The binder covers a largely helical patch of TonB, the bacterial energy transducer. The patch offers exposed valine and methionine side chains, with acidic residues on either side and the end of the target chain close by. The binder is a nanobody of 115 residues. All structures and binding effects described here are inferred by computation, not observed in experiments.

Target sequence: MRWLRQPNGDDYVRFYPQRAMERDQEGSATVECIVDANGRLSCTIISEDPPGWGFGEATLRIARQFQVAPQTSDGRPTQGGRIRRTIRWQLQ

Starting nanobody: QVQLVESGGALVQPGGSLRLSCAASGFTGRIKAARWYRQAPGKEREWVAGMIVKIGLISYEDSVKGRFTISRDDARNTVYLQMNSLKPEDTAVYYCNVIFDDEYWGQGTQVTVSS

Predicted complex (target, then binder):
């Protein structure tokens, strides 16, 4: 799977959940994404730890910024591919 | 009583520089995070720059990278946005957003870049 855009530190600063930042709360979230015809990700939240701090939604927002190439390097479509990603939201 | 006071907005020519300040008073503790946003007439507010203080992470919107610098002065509880090489498309009301134990917004300061 070839990435045209990947998660980076800019996404952390932009999307760290407000309430979690106020309380120095850390956490993680896992999303599962399906690659669409344009290489964009359509994602659902699989888990949040801890729940209730917005880490799932923040991780979805990060996922909307990313795109994979619509074809693999050998020419096969990436559409329908499954990607599971865990983002750790840390203040250390 | 908690207050954020933004200042530094002005009319400047293209290529000019401005430094925006966002001074926090009445807070207990130190700034945990800061972000700058801007809103041009008829447009949605957009994120410009931000920092997470505890881990030293600073980031910028692509269109301002290399031209704008976010910084802070812990002794004064003040956040800055240094804006260099200003362009007409940077014209907007700039808002600071600061997080302590709660989230606070400034009133906005107008930056106009015009010949």
């Amino acid at each position: 799977m070839r990435w045209l855009r990947q998660p980076n530190g800019d996404d952390y600063v932009r999307f760290y959940p407000q309430r979690a930042m106020e309380r120095d709360q850390e956490g993680s979230a896992t999303v599962e994404c399906i690659v669409d015809a344009n290489g964009r990700l359509s994602c659902t939240i699989i888990s949040e730890d801890p729940p209730g701090w917005g880490f799932g939604e923040a991780t979805l927002r990060i996922a909307r910024q990313f795109q994979v190439a619509p074809q693999t390097s050998d020419g096969r479509p990436t559409q329908g591919g499954r990607i599971r990603r865990t983002i750790r939201w840390q203040l250390q | 009583q908690v207050q954020l006071v933004e200042s530094g907005g002005a009319l400047v020519q293209p290529g000019g520089s401005l430094r925006l300040s966002c001074a926090a008073s009445g807070f207990t503790g130190r700034i945990k995070a800061a972000r700058w946003y801007r809103q041009a007439p008829g447009k949605e507010r957009e994120w410009v720059a931000g920092m997470i203080v505890k881990i030293g992470l600073i980031s910028y919107e692509d269109s301002v990278k290399g031209r704008f610098t976010i910084s802070r002065d812990d002794a004064r509880n003040t956040v800055y946005l240094q804006m260099n090489s200003l362009k007409p498309e940077d014209t907007a009301v700039y808002y600071c957003n600061v997080i302590f134990d709660d989230e606070y917004w400034g009133q906005g300061t107008q930056v106009t870049v015009s010949s």

Residues are numbered sequentially along each chain, not by an antibody scheme. At the start, the nanobody's CDR1 and CDR3 loops gather around TonB's M21 and E22, while CDR2 covers V13 and reaches L91. Each step mutates the best design so far, called the incumbent.

## Step 1: L57F and S59K

In CDR2, L57 rests against TonB's G9, Y12 and V13, and the binder's S59 against D10 and V13. With L57F and S59K in place, the nanobody is predicted to bind worse. No reliable pose emerges, though either larger side chain could crowd the helix.

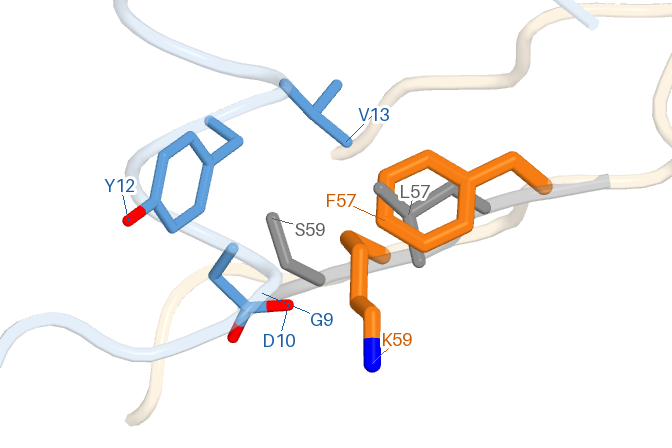
L57F and S59K near TonB's G9, D10, Y12 and V13, with old side chains gray, new ones orange and target residues blue. Only one of the repeated predictions is pictured each time, with dashes for its possible hydrogen bonds; some don't hold up in repeat predictions, and the text doesn't count them.

## Step 2: I52V and I99W

I52 in CDR2 touches the target's V13, Y16 and M21, while I99 in CDR3 touches M21 and E22. Set against the incumbent, the I52V and I99W variant is a weaker binder in the prediction. Its placement is uncertain: valine may leave a gap, or tryptophan may not fit.

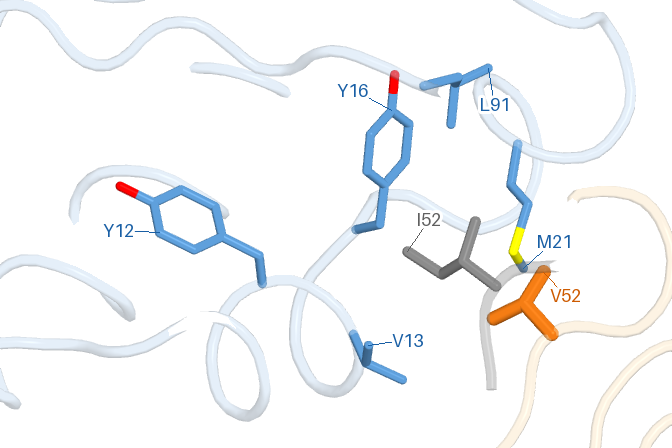
I52V near TonB's V13, Y16 and M21.

## Step 3: I52T and S59N

I52T puts a polar group in that same hydrophobic contact, and S59N enlarges the serine facing TonB's D10 and V13. Together they leave the modelled hold looser. There is no dependable structure to explain why, although lost nonpolar packing is plausible.

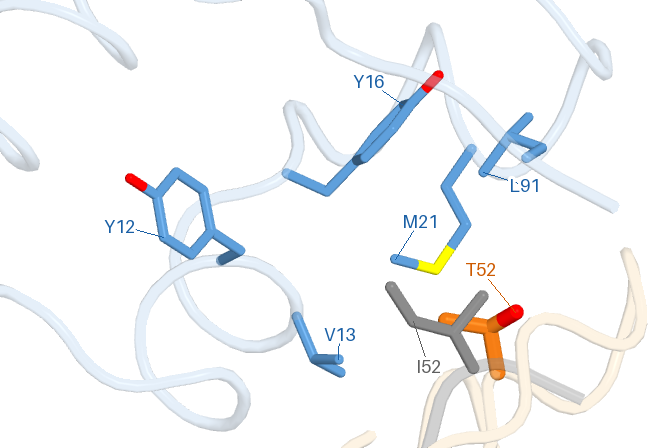
I52T near TonB's V13, Y16 and M21.

## Step 4: A34P

A34 in CDR1 makes no consistent contact with TonB. With A34P in place, predicted binding is far better, and this becomes the incumbent.

The proline makes no consistent contact either. Meanwhile, the binder's R35 loses its hydrogen bonds to the target backbone at V13 and Y16, and the binder's E103 loses one to Q18. These changes do not explain the gain. Proline restricts backbone motion, so it may hold neighboring residues in a useful shape.

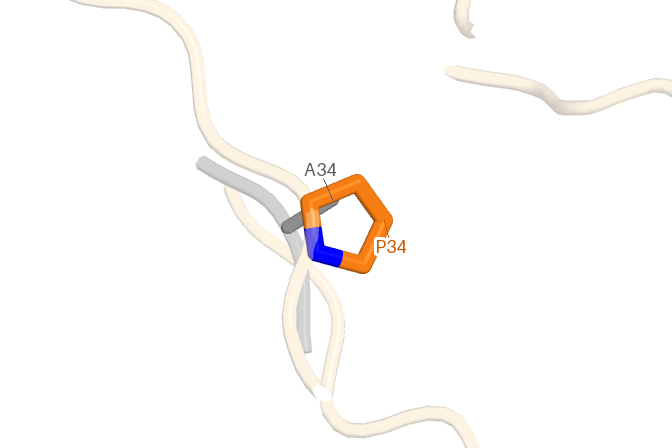
A34P, with no target residue near enough to draw.

## Step 5: I99V

The binder's I99 now lies against TonB's Q18, M21 and E22. The I99V variant is computed to be a weaker binder than the incumbent. A backbone hydrogen bond to Q18 replaces that packing, suggesting that isoleucine's extra carbon helps seat CDR3.

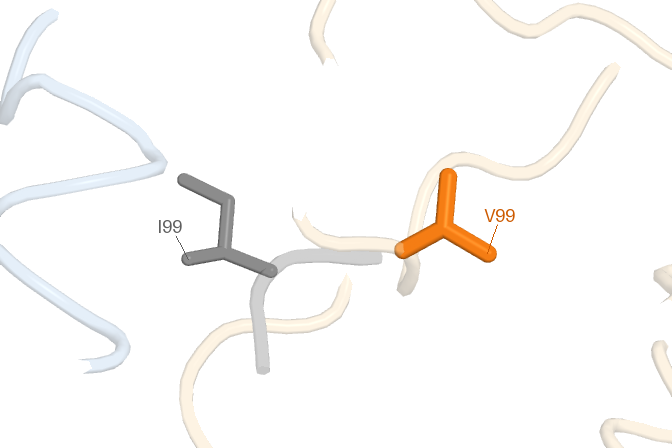
I99V, with the old binder superimposed on the new pose and no target residue near enough to draw.

## Step 6: K32W

K32 in CDR1 touches TonB's M21 and D24, forms a salt bridge with D24 and hydrogen bonds to the backbone of E22. K32W leaves the predicted hold far looser. No clear pose results, plausibly because tryptophan cannot replace lysine's flexible, positively charged tip.

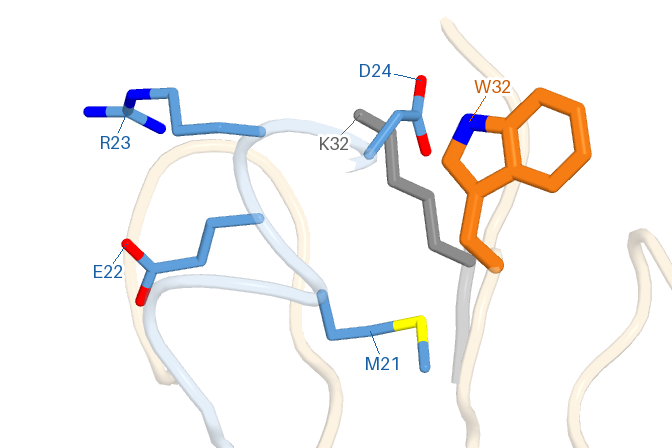
K32W overlaid on the earlier pose, near TonB's M21, E22 and D24.

## Step 7: S59K and E103L

The binder's S59 now hydrogen bonds to both the side chain and backbone of TonB's D10, while E103 in CDR3 leans on the target's Q18. With S59K and E103L, the nanobody is expected to bind far worse. It cannot be placed confidently, and either mutation could be responsible.

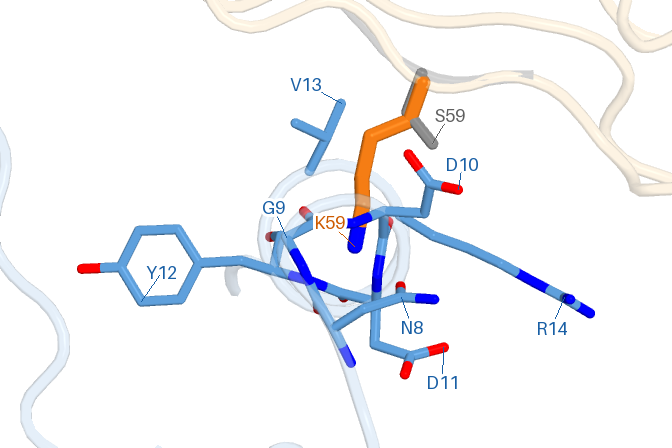
S59K overlaid on the earlier pose, near TonB's G9, D10 and V13.

## Step 8: S59L

S59L changes only the serine, swapping its hydroxyl beside TonB's D10 for a branched hydrocarbon. Against the incumbent, this is a far weaker predicted binder. Its pose is unresolved, but leucine needs more room and has no side chain hydrogen bond to offer, and both probably matter.

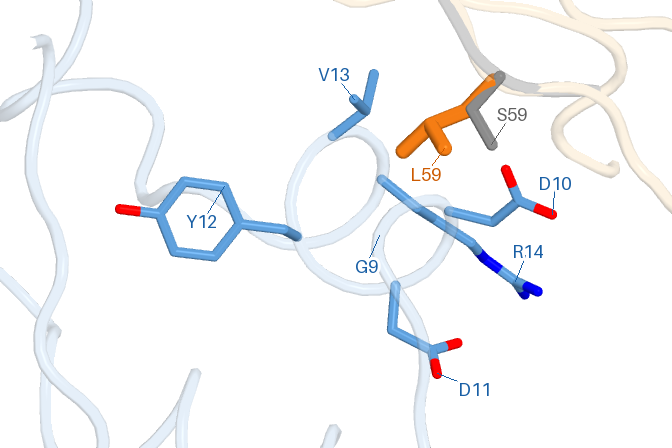
S59L overlaid on the earlier pose, near TonB's D10 and V13.

## Step 9: S59R

S59R replaces the same serine with a positive charge next to TonB's acidic D10. It leaves the computed hold far looser, with no trustworthy pose. Opposite charges need suitable geometry to pair, and arginine is probably too long for a spot that serine already reaches.

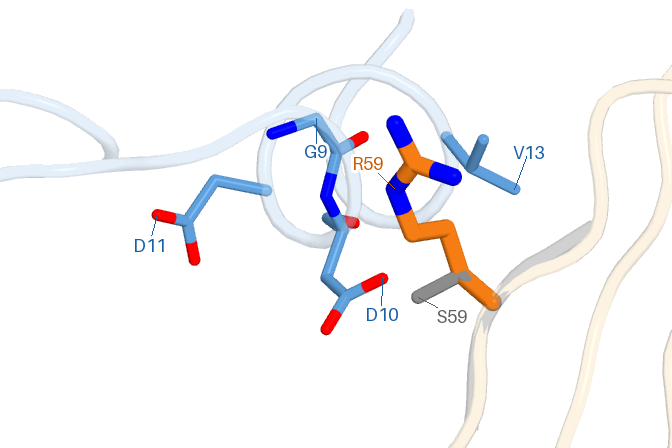
S59R overlaid on the earlier pose, near TonB's D10, D11 and V13.

## Step 10: A33I and S59A

A33I enlarges a CDR1 residue touching TonB's M21, and S59A removes the hydroxyl facing its D10. With both in place, modelled binding is far worse, and the pose is uncertain. Lost hydrogen bonding could be the cause, as could isoleucine's branching close to the backbone.

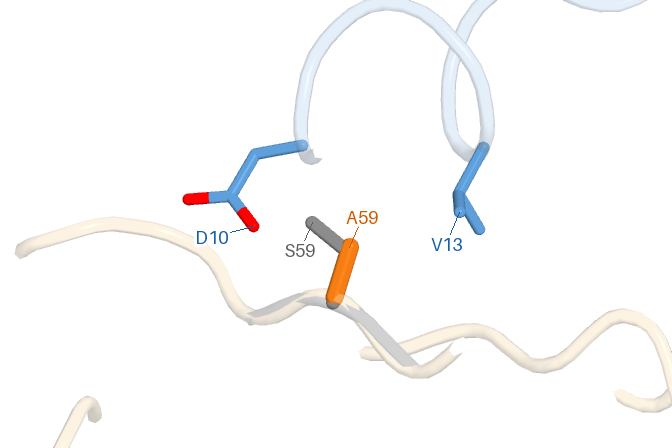
S59A overlaid on the earlier pose, near TonB's D10 and V13.

## Step 11: K32Y and I99Y

Tyrosines replace the binder's K32, partner of TonB's D24, and its I99, which covers Q18, M21 and E22. This variant is predicted to be a far weaker binder than the incumbent. No convincing complex emerges, perhaps because the charge is gone or the rings crowd the site.

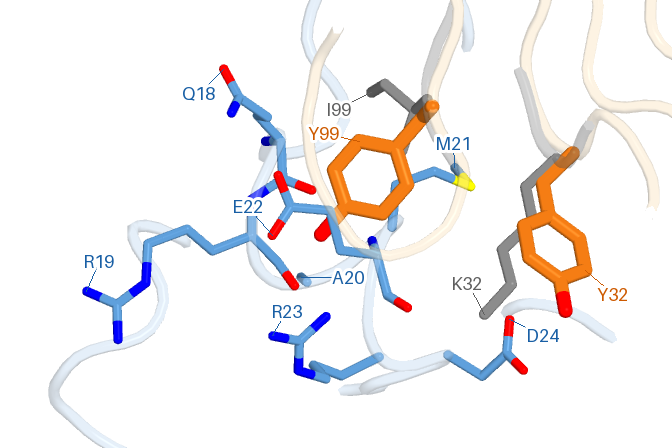
K32Y and I99Y overlaid on the earlier pose, near TonB's Q18, M21, E22 and D24.

## Step 12: D102I and E103F

In CDR3, D102 sits near the similarly charged E22 of TonB, and its neighbor E103 touches the target's Q18. D102I and E103F leave the predicted hold looser.

The new isoleucine only grazes Q18, and the phenylalanine finds no steady partner. The binder's R35 regains its bonds to the target backbone and its F100 meets Q18, but I99 loses its packing. That rearrangement may cost more than removing the repulsion saves.

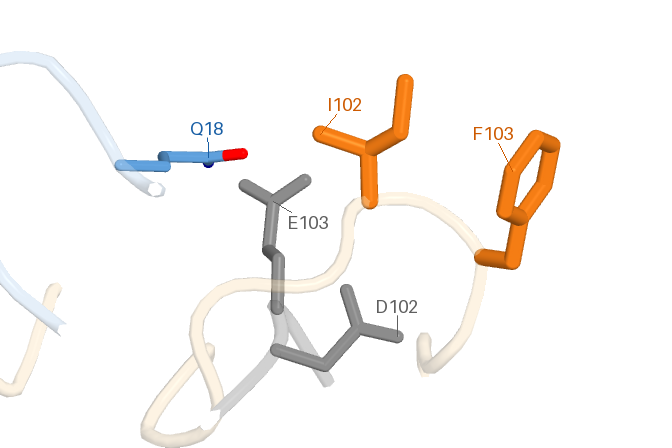
D102I and E103F near TonB's Q18, with the old binder superimposed on the new pose.

## Step 13: A33L and L57R

The binder's A33 and L57 touch TonB's M21 and V13, respectively. With A33L and L57R in place, the nanobody is predicted to bind better, and both join A34P in the incumbent.

L33 stays on M21, while R57 reaches the target's Y12 as well as V13. The binder's K32 gains packing against E22, and its I52 loses touch with Y16. Leucine may cover the methionine more fully, or arginine's long stem may suit the helix, but neither is tested alone.

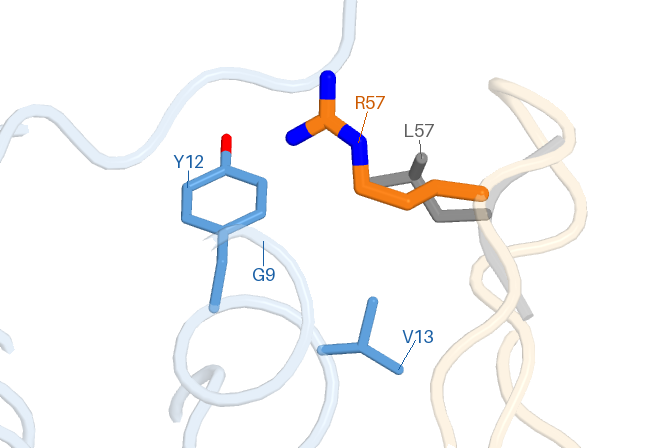
L57R near TonB's G9, Y12 and V13.

## Step 14: F100I and D102G

In CDR3, F100 just brushes TonB's E22, and D102 still holds a negative charge near it. The F100I and D102G variant is a stronger predicted binder and becomes the incumbent. Both new residues make only glancing contact with E22. Relief of charge repulsion is a plausible reason, though the loop's shape may also benefit from either mutation.

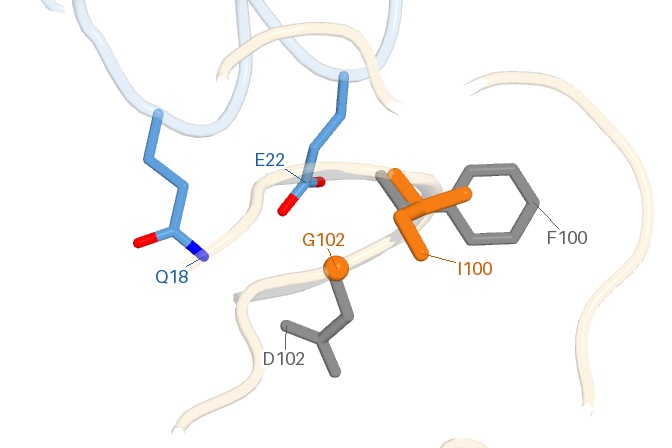
F100I and D102G near TonB's Q18 and E22.

## Step 15: G50L and S59G

In CDR2, G50 skims TonB's V13, while S59 hydrogen bonds to the target's D10 and the backbone of G9. G50L and S59G leave the modelled hold far looser. With no reliable pose, crowding by leucine and loss of the hydroxyl both remain possible causes.

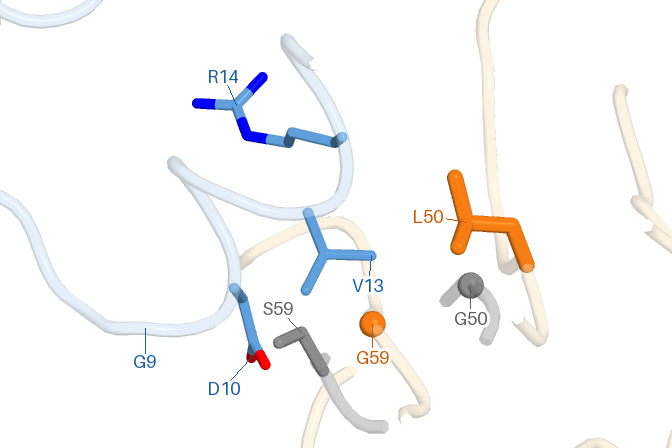
G50L and S59G near TonB's G9, D10, V13 and R14.

## Step 16: K32Q

K32Q puts a neutral, polar side chain where the binder's lysine pairs with TonB's D24. With it in place, the nanobody is expected to bind far worse, and its position is poorly defined. Since glutamine adds no bulk, the missing positive charge is the likeliest explanation.

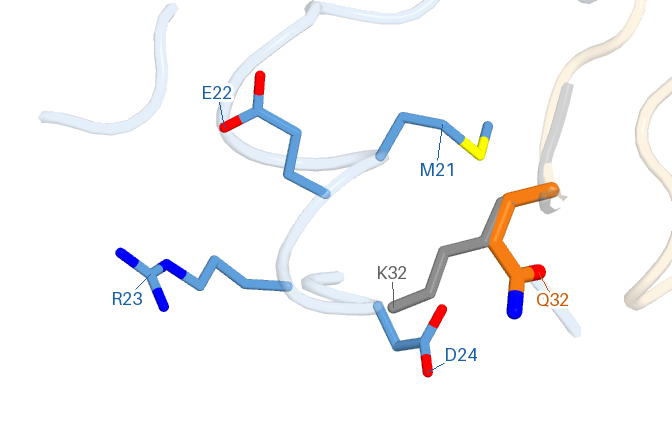
K32Q overlaid on the earlier pose, near TonB's M21, E22 and D24.

## Step 17: I52M and K54H

In CDR2, I52 rests on TonB's V13 and M21, while K54 only just reaches the target's D24 and L91. The I52M and K54H variant is computed to be a far weaker binder than the incumbent.

Yet the methionine keeps the old contacts and adds TonB's Y16, and the histidine hydrogen bonds to D24 and lies against L91. The contacts do not account for this loss.

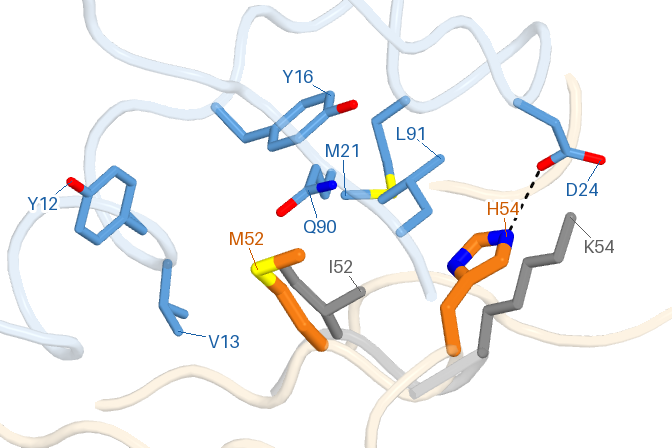
I52M and K54H near TonB's V13, Y16, M21, D24 and L91.

## What TonB wants from a binder

The best design comes from step 14 and carries A33L, A34P, L57R, F100I and D102G. It is predicted to bind far better than the starting nanobody, with moderate confidence in the modelled interface.

Final nanobody: QVQLVESGGALVQPGGSLRLSCAASGFTGRIKLPRWYRQAPGKEREWVAGMIVKIGRISYEDSVKGRFTISRDDARNTVYLQMNSLKPEDTAVYYCNVIIDGEYWGQGTQVTVSS

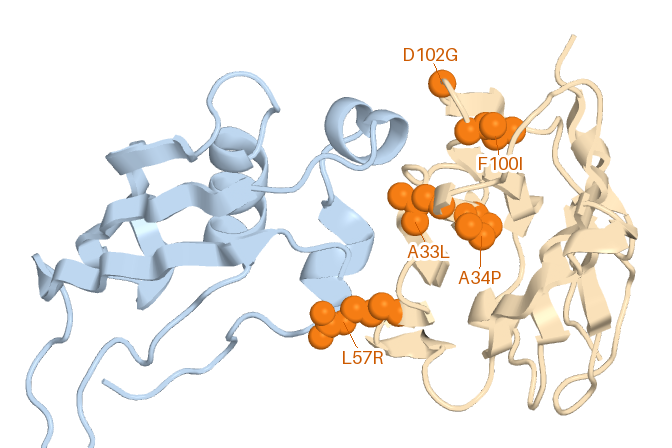
The final complex, with TonB pale blue, the nanobody pale orange and side chains that differ from the start as orange spheres.

The predictions favor a polar anchor on each acidic side of the patch: a positive lysine at binder position 32 for TonB's D24, and a small, hydrogen bonding serine at 59 for its D10. Between them, the binder's L33, I52 and I99 provide aliphatic packing around the target's M21, while I52 and R57 cover V13. Proline at binder position 34 gives the clearest gain, possibly by shaping the backbone. Smaller, uncharged residues at 100 and 102 are favored as a pair.

The same predictions argue against replacing the binder's K32, enlarging S59 or shortening I99. Keeping I52 and E103 also looks prudent, although they change only alongside other mutations. Extra bulk deserves caution throughout, since every variant that introduces an aromatic ring is predicted to bind worse.